Reading the interface between a minibinder and a bacterial ferredoxin

The surface that the binder covered on this bacterial ferredoxin consisted mostly of loops. It included a cluster of acidic side chains, a stretch of serines with exposed backbone, and a small nonpolar patch formed by a methionine and a proline.

The target sequence was: MAYRVEIDQDECMSSGRCVADYPAAFAFDDDELATVLPTVGNLTDSHLLRAARNCPSRAIQVFDDNGNLLE

The starting design, a helical minibinder of 91 residues, was: SAYRRALARYRRQFRALDREVLPLMRVPVSASDAELERTIARMRAIFDGYIAIIRKLPPEFWADLRPHLDILKEAQARKRAKRRELRRRLA

The binder met the target with its second and third helices, placing basic side chains near the target's Glu11, Asp31 and Glu32 and hydrophobic ones against Met13 and Pro56. All structures and binding effects described here came from computational prediction, not from laboratory measurement. Each variant was made from the current lead, the best design up to that point, and compared with it.

1. The first variant changed isoleucine 51 to serine in the binder's second helix, where the isoleucine had rested against the target's Ser15. Predicted binding came out about equal to that of the starting design, which remained the lead. Ser51 formed a hydrogen bond to the Ser15 backbone, while the binder's Ile54 took up packing against that residue. These gains plausibly offset the lost isoleucine contact.

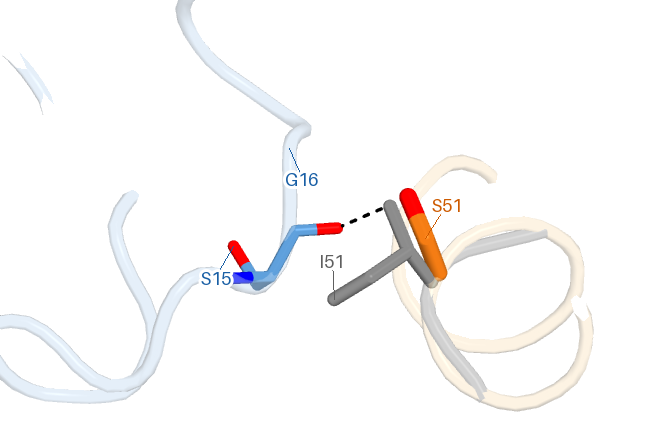
Isoleucine 51 to serine, with the old binder overlaid on the new pose, the old side chain gray, the new one orange, and target Ser15 and Gly16 blue. Here and below, any dashes link polar atoms that lie close in one sampled model; the description keeps to bonds found in a majority of the models.

2. This variant combined arginine 42 to glutamate in the second helix with arginine 83 to lysine in the third. Arg42 had made no consistent target contact, and Arg83 had only grazed the target's Asp30 and Glu32. The pair was neutral for predicted affinity and was not kept. Glu42 likewise found no lasting partner, while Lys83 hydrogen-bonded to the Asp30 backbone.

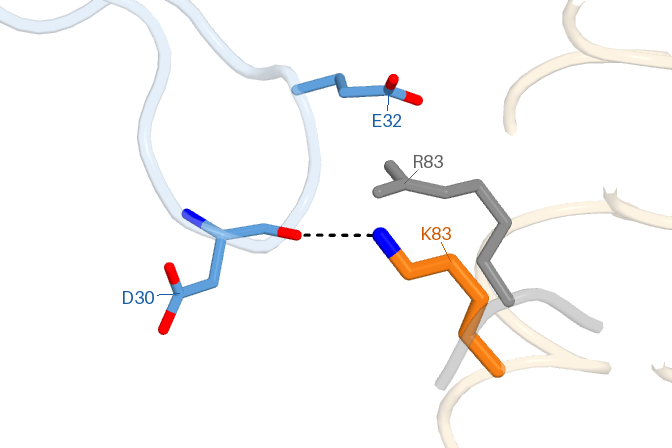
Arginine 83 to lysine, beside target Asp30 and Glu32.

3. Arginine 83 to lysine was then tried alone, again replacing a side chain that had brushed the target's Asp30 and Glu32. The binder's modelled hold was unchanged, and so was the lead. Lys83 bonded to the Asp30 backbone, while the binder's Leu69 lost contact with target Met13. Either basic residue seemed acceptable beside this acidic loop.

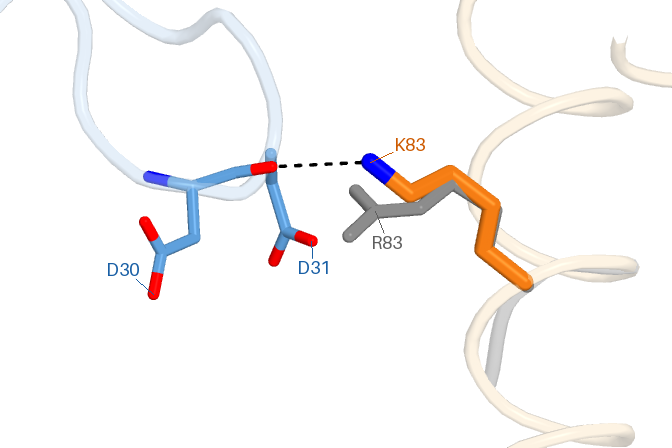
Arginine 83 to lysine near target Asp30 and Asp31, with the old binder overlaid on the new pose.

4. Arginine 44 to lysine came together with arginine 80 to lysine. Arg44, in the second helix, had formed a salt bridge with the target's Glu32, and Arg80, in the third, had lain against its Asp31 and Leu33. With both lysines in place, predicted binding fell sharply, and the variant was dropped. The binder could not be placed reliably on the target. Since charge was preserved, arginine's reach or its flat guanidinium group probably mattered at one or both positions.

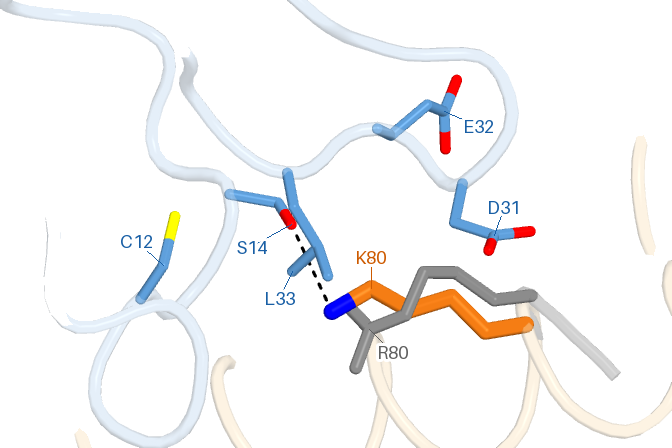
Arginine 80 to lysine, among target Cys12, Ser14, Asp31, Glu32 and Leu33.

5. Arginine 55 to leucine replaced a second-helix residue that had made only glancing contact with the target's Arg17. Predicted binding came out stronger than for the starting design, and this variant became the current lead. Leu55 settled against Arg17. The mutation likely removed repulsion between like charges while offering a nonpolar surface to the hydrocarbon part of the target's arginine.

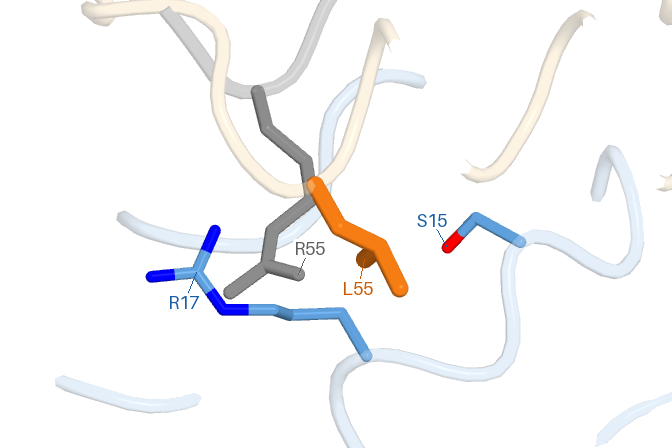
Arginine 55 to leucine, beside target Ser15 and Arg17.

6. The next variant carried arginine 80 to tyrosine and arginine 83 to asparagine. In the current lead, Arg80 lay against the target's Asp31 and Leu33, and Arg83 bonded to the backbone of its Asp30. The substitutions greatly reduced predicted affinity and were discarded. No dependable binding geometry emerged. Removing positive charge opposite an acidic patch was a plausible cause, although the two effects could not be separated.

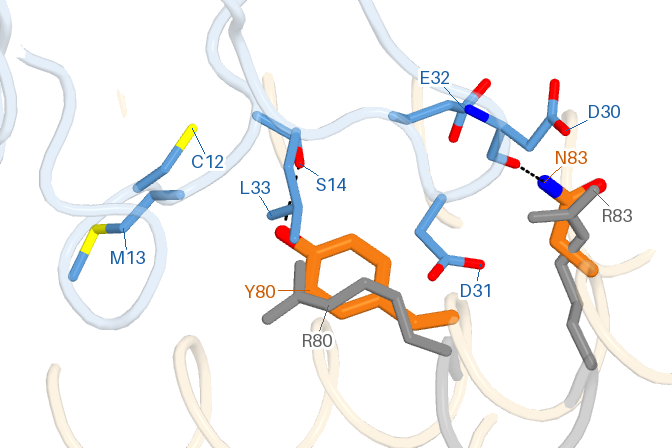
Arginine 80 to tyrosine and arginine 83 to asparagine, facing target Cys12 to Ser14 and Asp30 to Leu33.

7. Arginine 80 to glutamate changed only the residue lying against the target's Asp31 and Leu33. The binder's predicted hold loosened drastically, and the lead stood. Again the complex could not be modelled with confidence. Glutamate would be repelled by the acidic patch, but lysine and tyrosine had also fared badly here, albeit in double mutants, which suggested a need for arginine's shape as well as its charge.

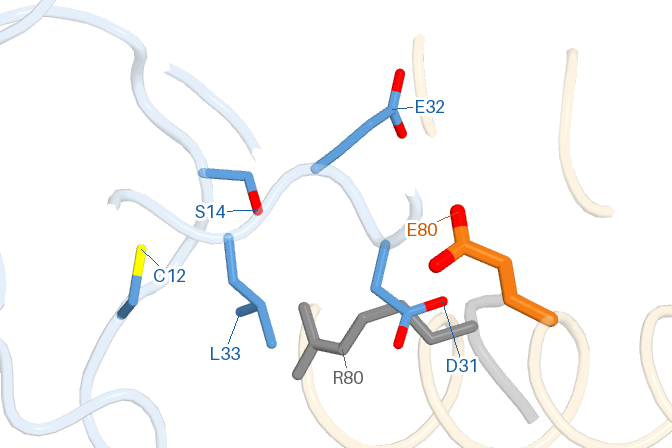
Arginine 80 to glutamate, overlaid on the earlier pose near target Ser14, Asp31, Glu32 and Leu33.

8. Tryptophan 62 to tyrosine altered a third-helix residue that had covered the target's Asn54, Cys55, Pro56 and Arg58. With tyrosine in place, predicted binding rose greatly, and the variant became the current lead, retaining Leu55. Tyr62 lay against Asn54 and Pro56 and hydrogen-bonded to target Arg17 and the Asn54 backbone. Elsewhere in the binder, the Leu57 backbone bonded to Arg17, Pro59 met Asn54, and Leu72 met Met13. The smaller ring probably allowed closer seating while its hydroxyl added polar contacts.

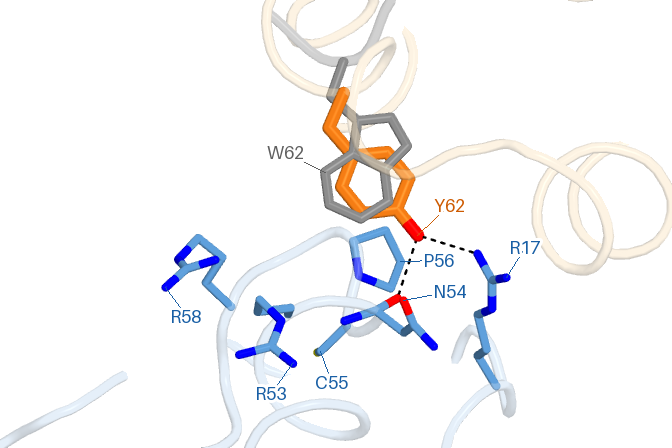
Tryptophan 62 to tyrosine, among target Arg17, Asn54, Cys55, Pro56 and Arg58.

9. Arginine 44 to methionine was paired with leucine 69 to isoleucine. In the current lead, Arg44 only skimmed the target's Glu32, while Leu69, in the third helix, rested on its Met13. Predicted binding came out weaker than for the lead, so neither was kept. Met44 also skimmed Glu32, Ile69 touched target Met13 and Pro56, and the binder's Arg83 lost its bond to the Asp30 backbone. Lost charge, altered packing or both could have been responsible.

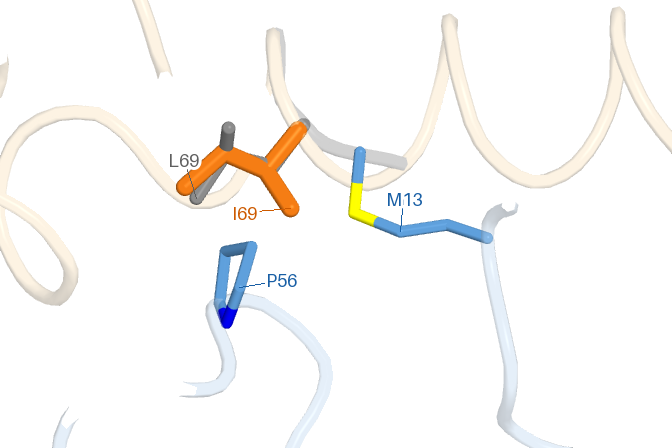
Leucine 69 to isoleucine, beside target Met13 and Pro56.

10. Arginine 66 to leucine replaced a third-helix side chain that had hydrogen-bonded to the backbone of the target's Pro56. The substitution reduced predicted affinity and was set aside. Leu66 made no persistent target contact. A leucine side chain cannot donate a hydrogen bond, so the mutation apparently gave up an interaction and gained no packing in return.

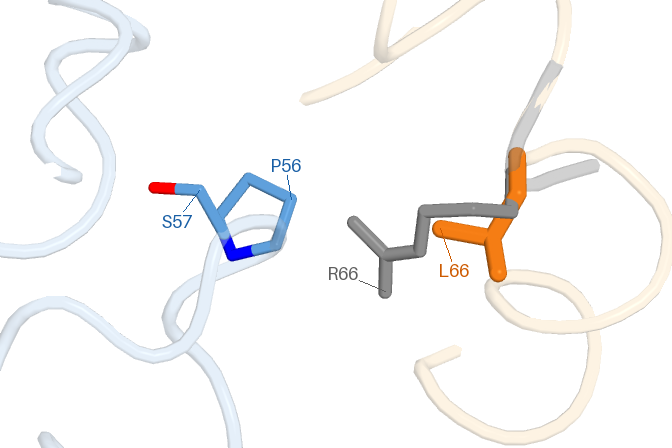
Arginine 66 to leucine, near target Pro56 and Ser57.

11. Glutamine 76 to arginine changed a third-helix residue that had touched the target's Ser14 and bonded to the backbones of Met13 and Ser14. The modelled hold loosened, and the lead kept its glutamine. Arg76 retained the Ser14 contacts and gained a salt bridge with target Glu32, but lost the Met13 bond. In the binder's second helix, Ile51 left Ser15, Ile54 moved from Pro56 to Ser15, and Leu55 reached Ala20. The longer side chain seemed to disturb the fit by more than the salt bridge repaid.

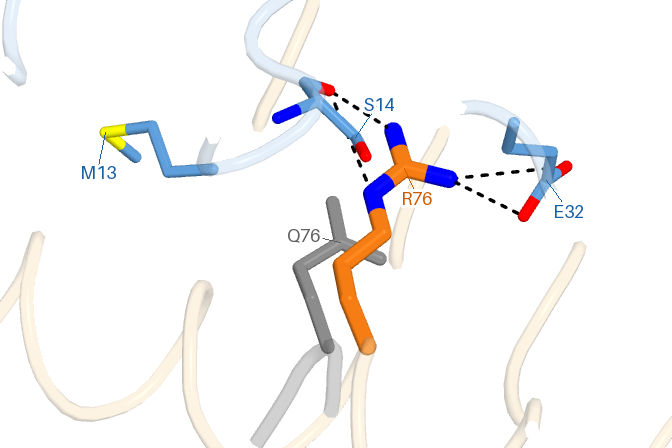
Glutamine 76 to arginine, with target Met13, Ser14 and Glu32.

12. Leucine 57 to valine lay in the loop between the binder's second and third helices, where the Leu57 backbone had bonded to target Arg17. With valine in place, predicted binding fell, and the mutation was not kept. That bond survived, but the binder's Ile54 shifted from Pro56 to Ser15, Tyr62 stopped packing against Asn54, and Gln76 lost its bond to Met13. Valine, which branches close to the backbone, may have altered how the loop positioned both helices.

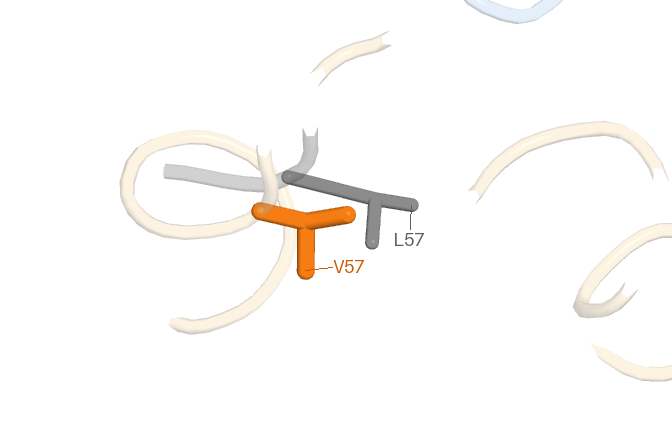
Leucine 57 to valine, with no target residue close enough to be drawn.

13. Leucine 69 to isoleucine was next made alone, at the position resting on the target's Met13. Predicted binding came out far weaker than for the current lead, which was retained. Ile69 still touched Met13 and also reached target Pro56, so the contacts did not explain the loss, or why it was milder alongside Met44 in variant 9. Isoleucine's different branching may have suited this helical site poorly.

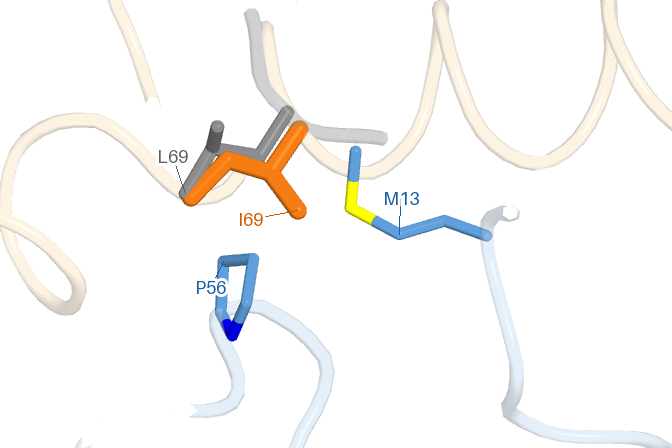
Leucine 69 to isoleucine as a single mutation, with target Met13 and Pro56.

14. Leucine 57 to lysine returned to the loop residue whose backbone had bonded to target Arg17. The substitution sharply reduced predicted affinity and was dropped. Lys57 kept no stable contact with the target. Repulsion from Arg17 may have contributed, but uncharged valine had also done worse, suggesting that leucine's shape helped support the loop.

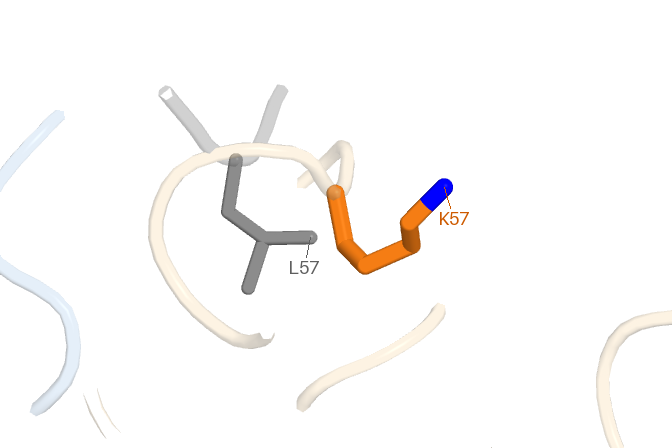
Leucine 57 to lysine, with no target residue near enough to appear.

15. Isoleucine 54 to leucine altered the binder's second helix where it had leaned on the target's Pro56. The predicted hold loosened greatly, and the lead was unchanged. Leu54 still touched Pro56, and its backbone gained a hydrogen bond to target Arg17. These contacts left the loss unexplained, though a subtle mismatch in shape was possible.

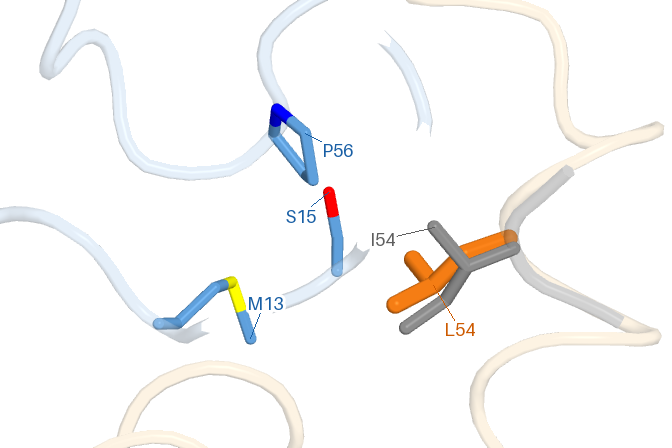
Isoleucine 54 to leucine, among target Met13, Ser15 and Pro56.

16. Lysine 79 to tyrosine replaced a third-helix residue that had formed a salt bridge with the target's Glu32. With tyrosine in place, computed binding fell, so the lysine stayed. Tyr79 scarcely reached Glu32, and the binder's Arg83 formed a salt bridge there instead. That apparently did not make up for the reduced positive charge facing the acidic patch.

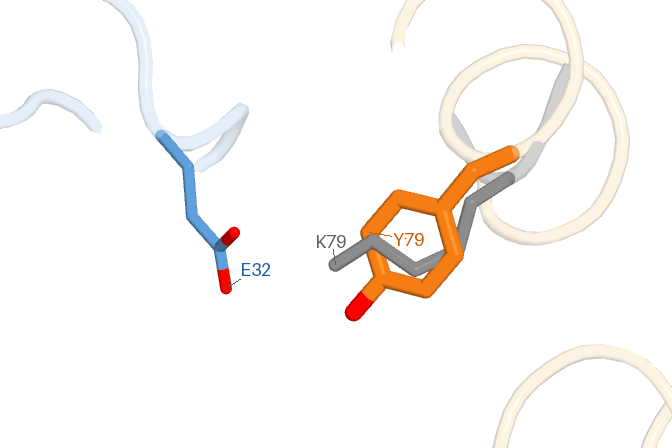
Lysine 79 to tyrosine, beside target Glu32.

17. Isoleucine 51 to serine was combined with leucine 72 to isoleucine. Ile51 had rested against the target's Ser15, and Leu72, in the third helix, against its Met13. Predicted binding came out stronger than for the current lead, and both mutations were carried forward. Ser51 bonded to the Ser15 backbone and Ile72 stayed on Met13. The binder's Leu69 gained contact with Pro56 as Ile54 lost it, and Gln76 lost its Met13 bond. Repacking may have helped, but Ser51 had been neutral only in a different background, so neither mutation could take the credit alone.

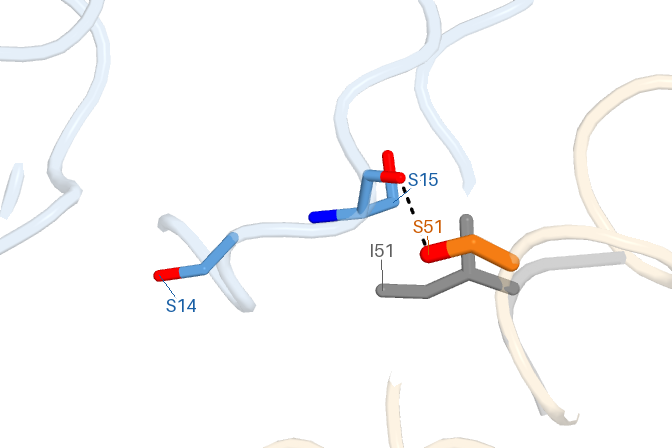
Isoleucine 51 to serine, beside target Ser14 and Ser15.

18. Arginine 87 to leucine changed a residue near the end of the third helix that had formed salt bridges with the target's Asp30 and Asp31. The substitution was neutral for predicted affinity and was not adopted. Leu87 made no sustained target contact. The salt bridges were probably exposed to water at the interface rim, where such pairs often contribute little.

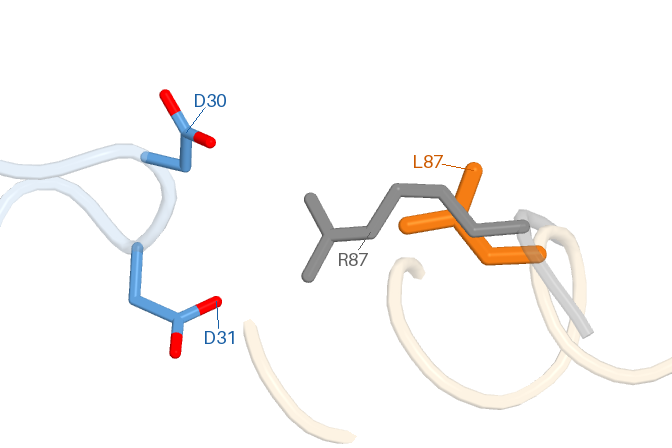
Arginine 87 to leucine, near target Asp30 and Asp31.

The best design overall was variant 17, predicted to bind far better than the start and with a confidently modelled interface. It carried isoleucine 51 to serine, arginine 55 to leucine, tryptophan 62 to tyrosine and leucine 72 to isoleucine.

Its sequence was: SAYRRALARYRRQFRALDREVLPLMRVPVSASDAELERTIARMRAIFDGYSAIILKLPPEFYADLRPHLDIIKEAQARKRAKRRELRRRLA

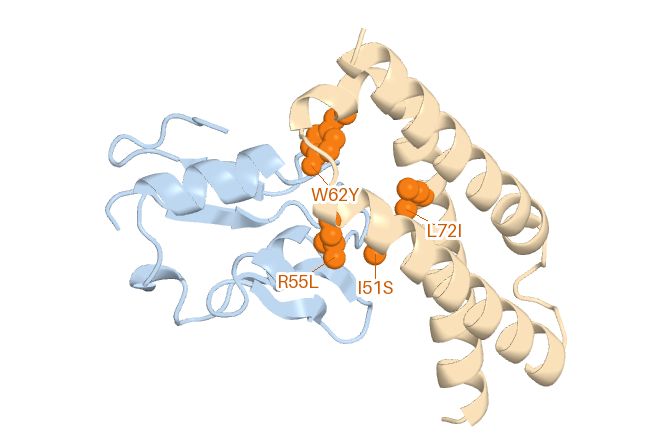
The whole final complex, with the target pale blue, the binder pale orange, and side chains that differ from the start as orange spheres.

Opposite the target's acidic Asp30 to Glu32 stretch, the predictions favored a basic binder face, especially arginine at position 80, supported by lysine at 79. Position 83 accepted either basic residue, and 87 tolerated losing its charge. Arg44 was never changed alone, so its contribution remained uncertain. Around the target's Arg17 and Asn54, the preference was for uncharged side chains: leucine at binder positions 55 and 57, and at 62 a tyrosine able both to pack and to hydrogen-bond.

Around the target's Met13 and Pro56, the predictions favored particular hydrophobic shapes, isoleucine at binder position 54 and leucine at 69, with isoleucine at 72 when paired with serine at 51. Beside them, arginine was preferred at 66, where it reached the target backbone, and glutamine at 76, against target Ser14. The changes to avoid, by these predictions, were replacing Arg80, placing positive side chains near the target's Arg17, and altering the loop at Leu57. Leucine and isoleucine could not be assumed interchangeable, and an added contact was no guarantee of stronger predicted binding.